Researcher: The target is the OB domain-containing protein from Theionarchaea archaeon.

Its sequence: MRWEDNIPVINWRDAHKYYNQYVIVEGTIVDTFNSGNVCFLNFHTDYQYFTAVIFACDFPGFLMSPEVFYCGKKVYIIGIIKEYNGSPEIIVKTPQQIRVIRKGGWLYRLQ

The starting antibody Fv: VH: QVQLQQPGAEVVKPGASVRLSCKASGYTLTDYTMNWVKQRPGQGLEWIGNINTWEGSTNHNEKFKSKATLTADTSSSTAYMQLSSLTSDDSAVYYCARLRGNPRHFLYWGQGTTLTVSS VL: DVQMTQSPASLSVSVGETVTITCRASENNDYFLAWYQQKQGKSPQLLVYAVNNLAAGVPSRFSGSGSGTQYSLKINSLQSEDFGSYYCQHMSGHIATFGSGTKLEIK

Modeller: Every structure and every effect on binding here comes from computation, not experiment.

Researcher: Numbering each chain sequentially, with H: for heavy, L: for light and no prefix for the target, would the binder bind better or worse after H:W54L?

Modeller: Better, by prediction, so this mutant becomes the template. Neither tryptophan nor leucine keeps steady contact with the target from this CDR-H2 position. H:T33 gains a hydrogen bond to Q48, so the benefit may be indirect.

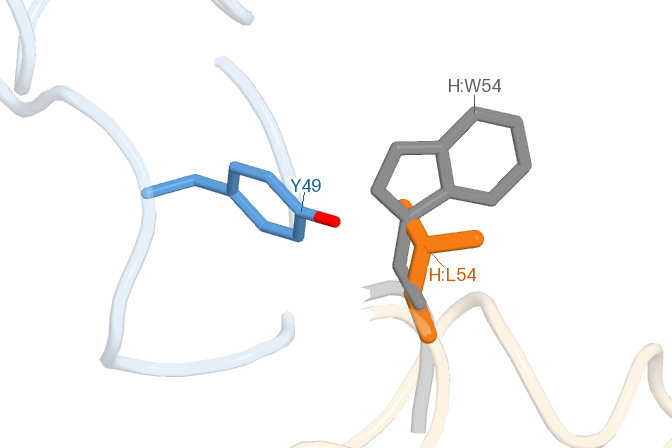
H:W54L near target Y49, with the old side chain gray, the new one orange and target residues blue. Dashes in these pictures mark polar contacts in a single prediction; the text goes by what most predictions agree on, which may be fewer bonds.

Researcher: Relative to the template, would L:S92K be expected to raise or lower binding?

Modeller: Neither; it would likely leave binding unchanged, and serine stays. In CDR-L3, both side chains only graze N85, so the added charge seems to find no partner. L:F32 picks up contact with F40, to no evident benefit.

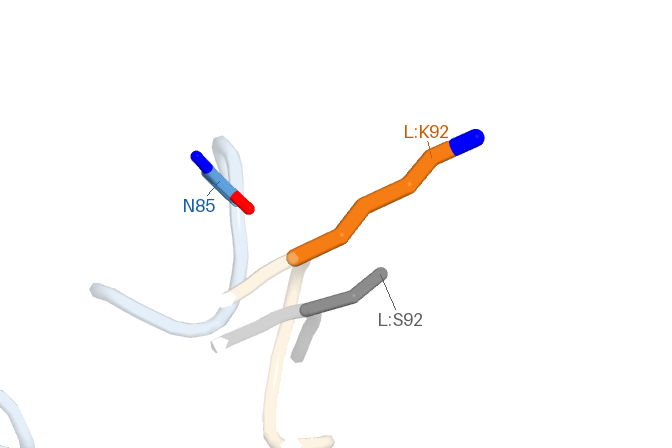
L:S92K with target N85.

Researcher: Would H:G101T be a step backward?

Modeller: Yes, predicted binding worsens sharply. This CDR-H3 glycine forms a backbone-to-backbone hydrogen bond with T45. Threonine keeps it, rests against N42 and T45 and bonds to the H44 backbone, but H:Y32 loses H44 and D46, and H:T33 loses Y47. Making room for a side chain probably disturbs the neighbors.

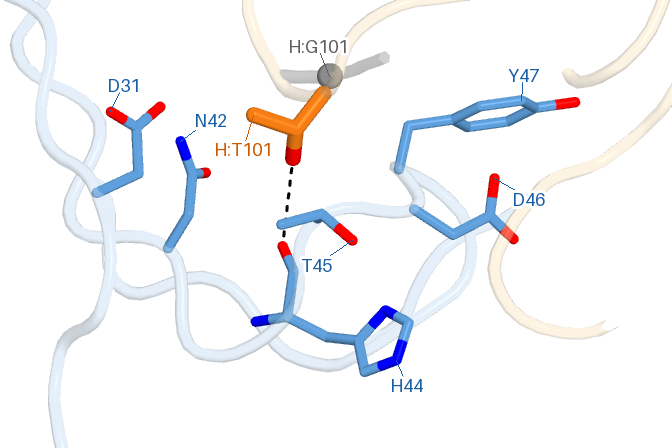
H:G101T with target D31, N42 and H44 through Y47.

Researcher: Is binding better or worse after L:H94Y?

Modeller: Much worse, the model suggests. The CDR-L3 histidine nestles against Y47, Q48 and G86, hydrogen bonding to Y47 and the G86 backbone. Tyrosine retains only packing with Y47, and the H:T33 bond to Q48 goes too. The larger ring apparently cannot stand in for histidine's well-placed nitrogens.

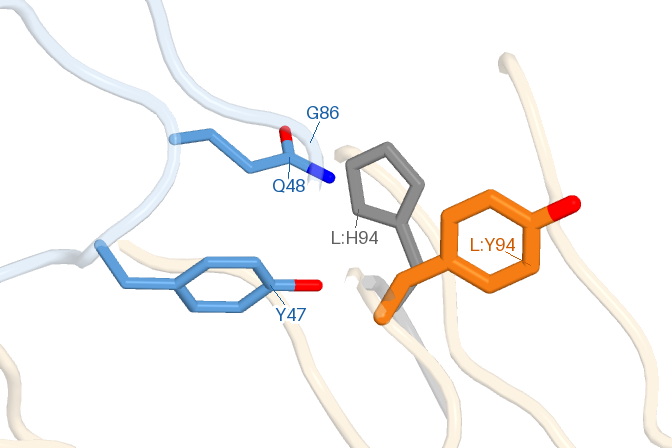
L:H94Y with target Y47, Q48 and G86.

Researcher: Should H:G101H raise or lower binding?

Modeller: Lower it greatly, most likely. Where glycine bonded to the T45 backbone, histidine leaves the model unsure how the binder sits. Together with threonine, this suggests the loop needs glycine's small size or flexibility.

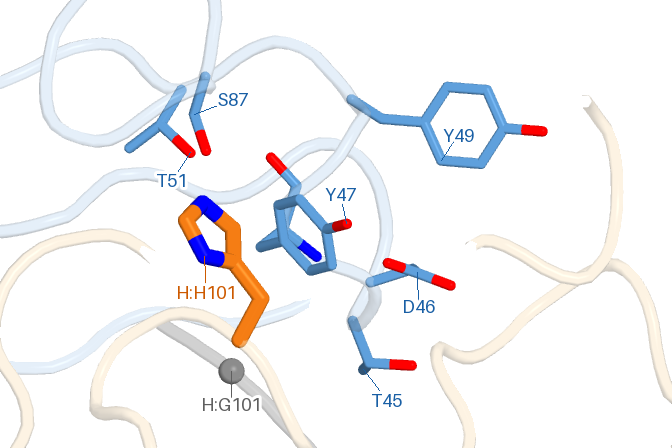
H:G101H with target T45, D46, Y47, Y49, T51 and S87.

Researcher: Would H:P103L set the binder back?

Modeller: Yes, a long way, in the prediction. The CDR-H3 proline lies against the rings of F33 and F40, while the leucine mutant has no reliable placement. Leucine is hydrophobic too, so proline's compact shape or its restraint on the backbone may be what matters.

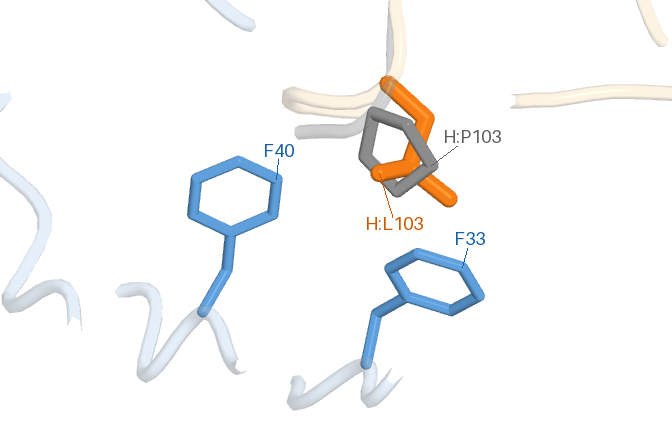
H:P103L with target F33 and F40.

Researcher: Would it bind better or worse with L:Y49L?

Modeller: Better, as modelled, and the mutation joins the template. This framework position touches F33 with either side chain. Elsewhere, H:R104 gains a hydrogen bond to the Y84 backbone, L:Y31 reaches Y84 and L:N53 reaches S35, although H:T33 loses its side-chain bonds to D46 and Q48, and H:N50 its bond to Y47. A smaller hydrophobic residue may let the light chain settle closer.

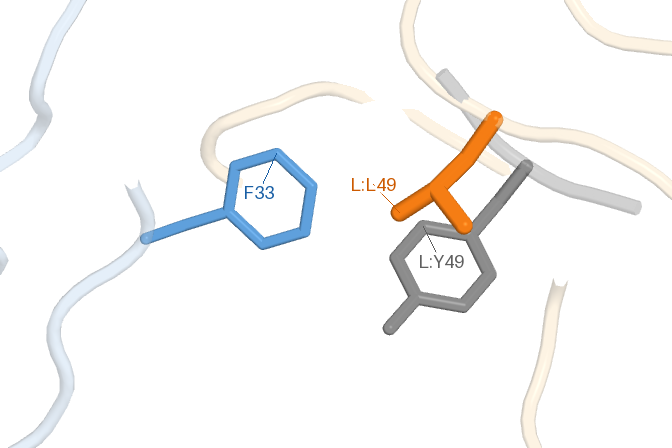
L:Y49L with target F33.

Researcher: Would you expect L:Y31W to raise or lower binding?

Modeller: Lower it, most likely. The CDR-L1 tyrosine covers V38, F40 and Y84, and tryptophan adds F55. Across the interface, H:T33 regains its bonds and H:D31 bonds to T45, but H:Y32 loses its hold on H44, T45 and D46. Extra hydrophobic contact does not seem to ensure a better fit.

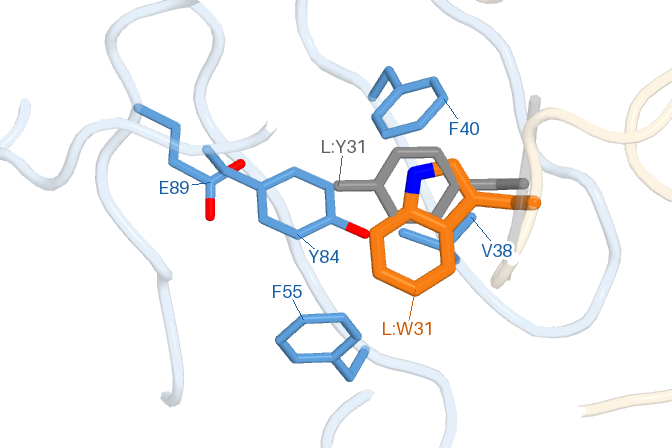
L:Y31W with target V38, F40, F55, Y84 and E89.

Researcher: Is H:N52Q a step backward?

Modeller: No, more like standing still in predicted binding, so asparagine remains. It only brushes Q48 from CDR-H2, and the longer amide of glutamine does no more.

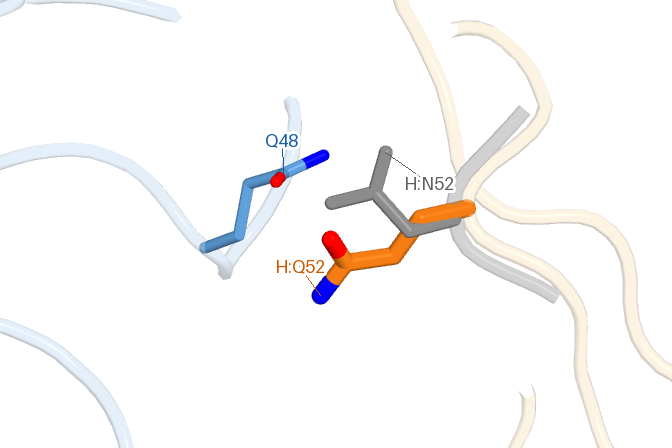
H:N52Q with target Q48.

Researcher: Better or worse after H:N102H?

Modeller: Far worse, according to the model. This CDR-H3 asparagine sits against F40 and hydrogen bonds to N42 through its backbone. Histidine touches F40, N42, Y47 and T51, but trades that bond for one to the Y47 backbone. H:R100, L:N53 and L:M91 gain contacts, while H:Y32 comes away from H44, T45 and D46. The ring may fit only by shifting the binder.

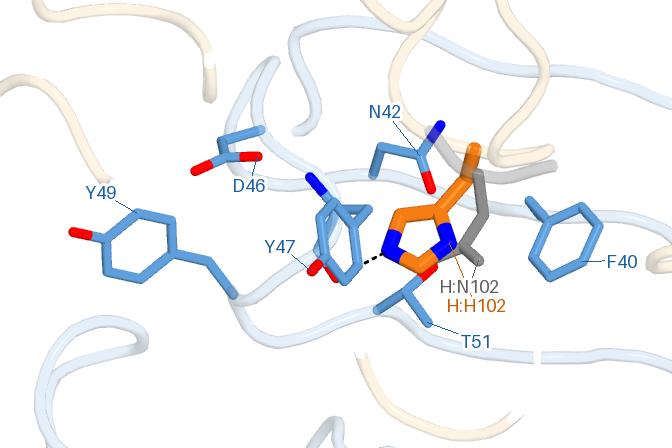
H:N102H with target F40, N42, D46, Y47, Y49 and T51.

Researcher: Would L:Y31F raise binding or lower it?

Modeller: Lower it, by prediction. Like tryptophan, phenylalanine keeps V38, F40 and Y84 and adds F55. Both lack tyrosine's hydroxyl, which may be the reason, but no lost hydrogen bond at this position confirms that.

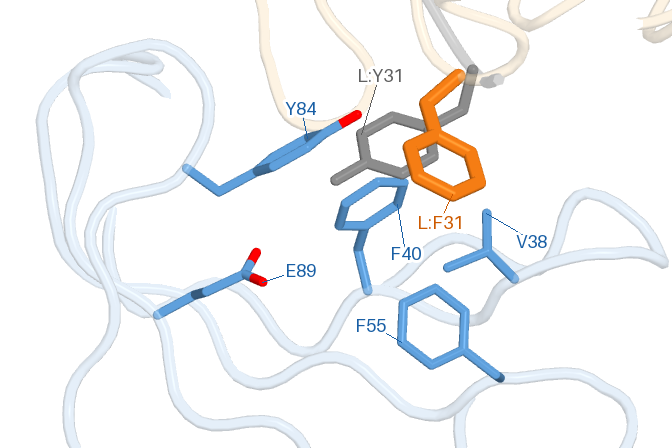
L:Y31F with target V38, F40, F55, Y84 and E89.

Researcher: Does L:M91F take the binder backward?

Modeller: Yes, computed binding weakens. Methionine and phenylalanine both meet Y47 from CDR-L3, and H:T33 even recovers its bond to D46, so the contacts don't explain the drop. Perhaps a flexible chain fits here more easily than a rigid ring.

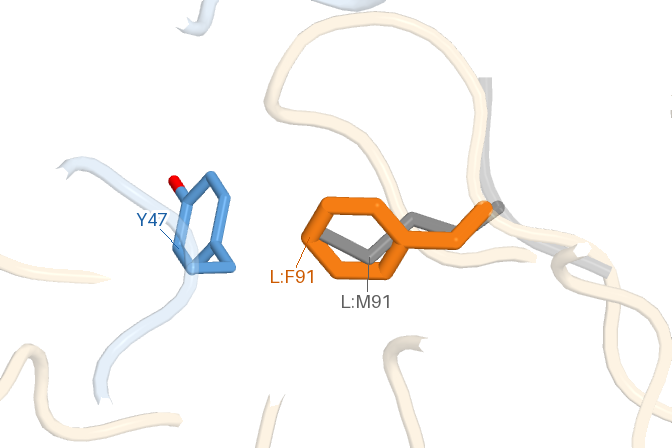
L:M91F with target Y47.

Researcher: Would binding be better or worse with H:R104F?

Modeller: Much worse, the prediction says. The CDR-H3 arginine lies along Y47 and N85 and hydrogen bonds to S87 and the backbones of Y84 and N85. Phenylalanine, with no donor on its side chain, keeps only Y47. Bonds gained from H:T33 to D46 and from L:H94 to G86 do not compensate.

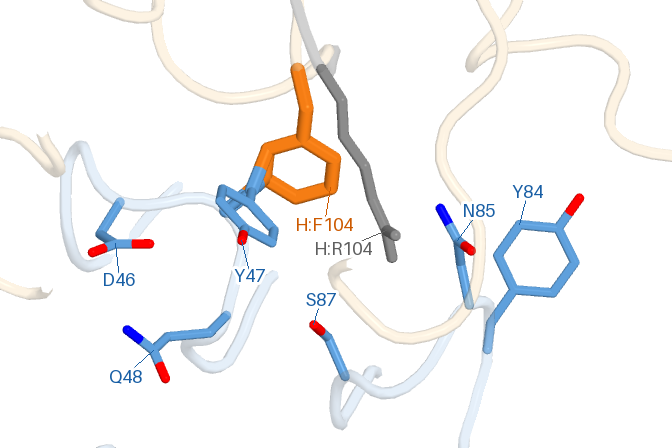
H:R104F with target D46, Y47, Q48, Y84, N85 and S87.

Researcher: Is H:N52Y expected to raise or lower binding?

Modeller: Lower it, most likely. Asparagine hardly reaches Q48, whereas tyrosine presses against it and hydrogen bonds to Y47, and L:H94 gains a bond to the G86 backbone. Those gains leave the result unexplained, though glutamine's neutral showing suggests that a slim amide is easier to accommodate.

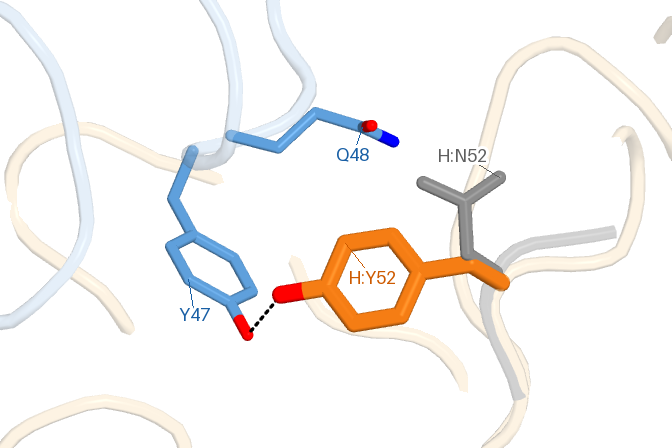
H:N52Y with target Y47 and Q48.

Researcher: Would H:R104I be a step backward?

Modeller: Yes, a large one in modelled binding. Isoleucine keeps Y47 but none of arginine's hydrogen bonds. H:N102 and L:F32 gain Y47 and L:M91 bonds to N85, while H:Y32, H:L99 and H:R100 lose contacts. With aromatic and aliphatic replacements both faring badly, arginine's reach and polar tip look important.

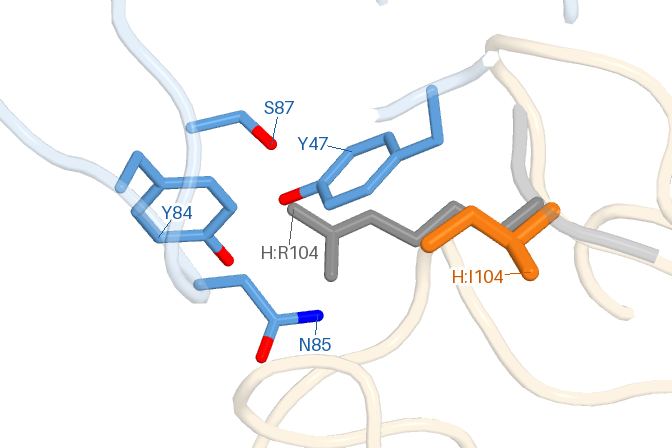
H:R104I with target Y47, Y84, N85 and S87.

Researcher: Does it bind better or worse after L:L49I?

Modeller: Neither, predicted binding is similar, and leucine stays. Isoleucine meets F33 as leucine does, so at this size the branching seems to matter little.

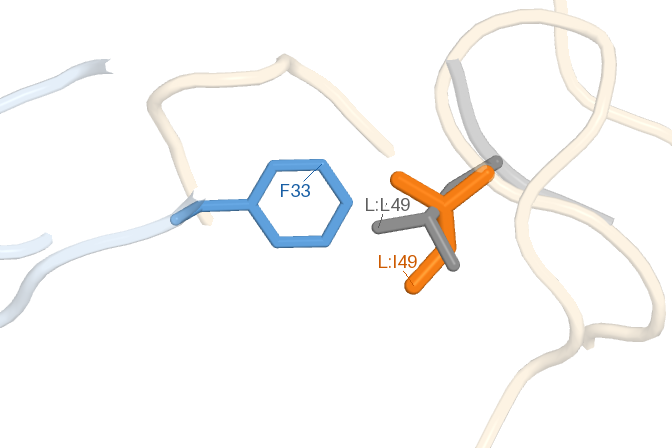
L:L49I with target F33.

Researcher: Would H:L99I be expected to raise or lower binding?

Modeller: Raise it, most likely, and it enters the template. Leucine in CDR-H3 contacts Y47, and isoleucine touches D46 as well. H:T33 regains its bonds to D46 and Q48 and the H:D31 backbone bonds to T45, while H:Y32 gives up H44, D46 and its bond to T45. L:Y31W caused the same exchange and fared worse, so isoleucine's own fit is the likelier explanation.

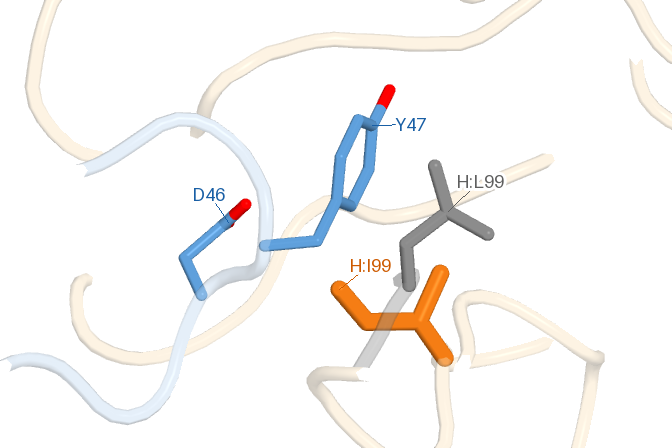
H:L99I with target D46 and Y47.

Researcher: Is H:N102V a step backward?

Modeller: Yes, predicted binding falls steeply. In the current template, asparagine fits against F40, N42 and Y47 and hydrogen bonds to N42 and T51. With valine, no trustworthy arrangement emerges. As histidine also did poorly, the site probably needs both the shape and the polarity of a small amide.

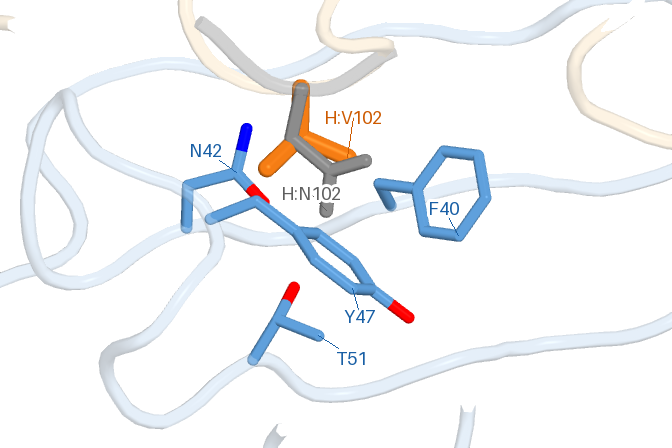
H:N102V with target F40, N42, Y47 and T51.

Researcher: Which design comes out best overall?

Modeller: The one carrying H:W54L/H:L99I/L:Y49L. It is predicted to bind far better than the start, with a confidently modelled interface.

Its sequence: VH: QVQLQQPGAEVVKPGASVRLSCKASGYTLTDYTMNWVKQRPGQGLEWIGNINTLEGSTNHNEKFKSKATLTADTSSSTAYMQLSSLTSDDSAVYYCARIRGNPRHFLYWGQGTTLTVSS VL: DVQMTQSPASLSVSVGETVTITCRASENNDYFLAWYQQKQGKSPQLLVLAVNNLAAGVPSRFSGSGSGTQYSLKINSLQSEDFGSYYCQHMSGHIATFGSGTKLEIK

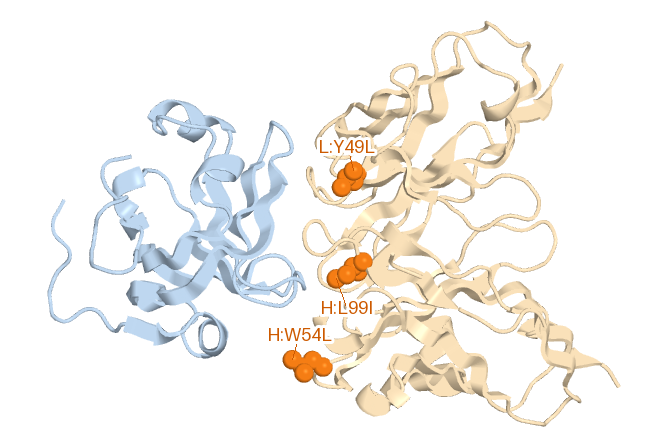
The whole final complex, with the target pale blue, the binder pale orange and side chains that differ from the start as orange spheres.

Researcher: What does this target want from a binder?

Modeller: The predictions favor keeping the core of CDR-H3. That means glycine at H:101, whose backbone pairs with Y47 in the final complex, asparagine at H:102 for N42 and T51, proline at H:103 against F33 and F40, and arginine at H:104, lying along Y47 and bonding to the N85 backbone.

Around the loop bearing Y47, they favor isoleucine at H:99, methionine at L:91 and a hydrogen-bonding histidine at L:94, with H:T33 bonding to D46 and Q48. On the neighboring hydrophobic surface, they prefer tyrosine at L:31 by V38 and Y84, and leucine or isoleucine at L:49 against F33. In CDR-H2, leucine is preferred to tryptophan at H:54, and an amide to tyrosine at H:52.

They argue against adding a side chain at H:101, making H:102 or H:104 hydrophobic, and introducing larger rings just to gain contacts. The predicted gains here come from medium-sized aliphatic side chains placed around an intact polar core.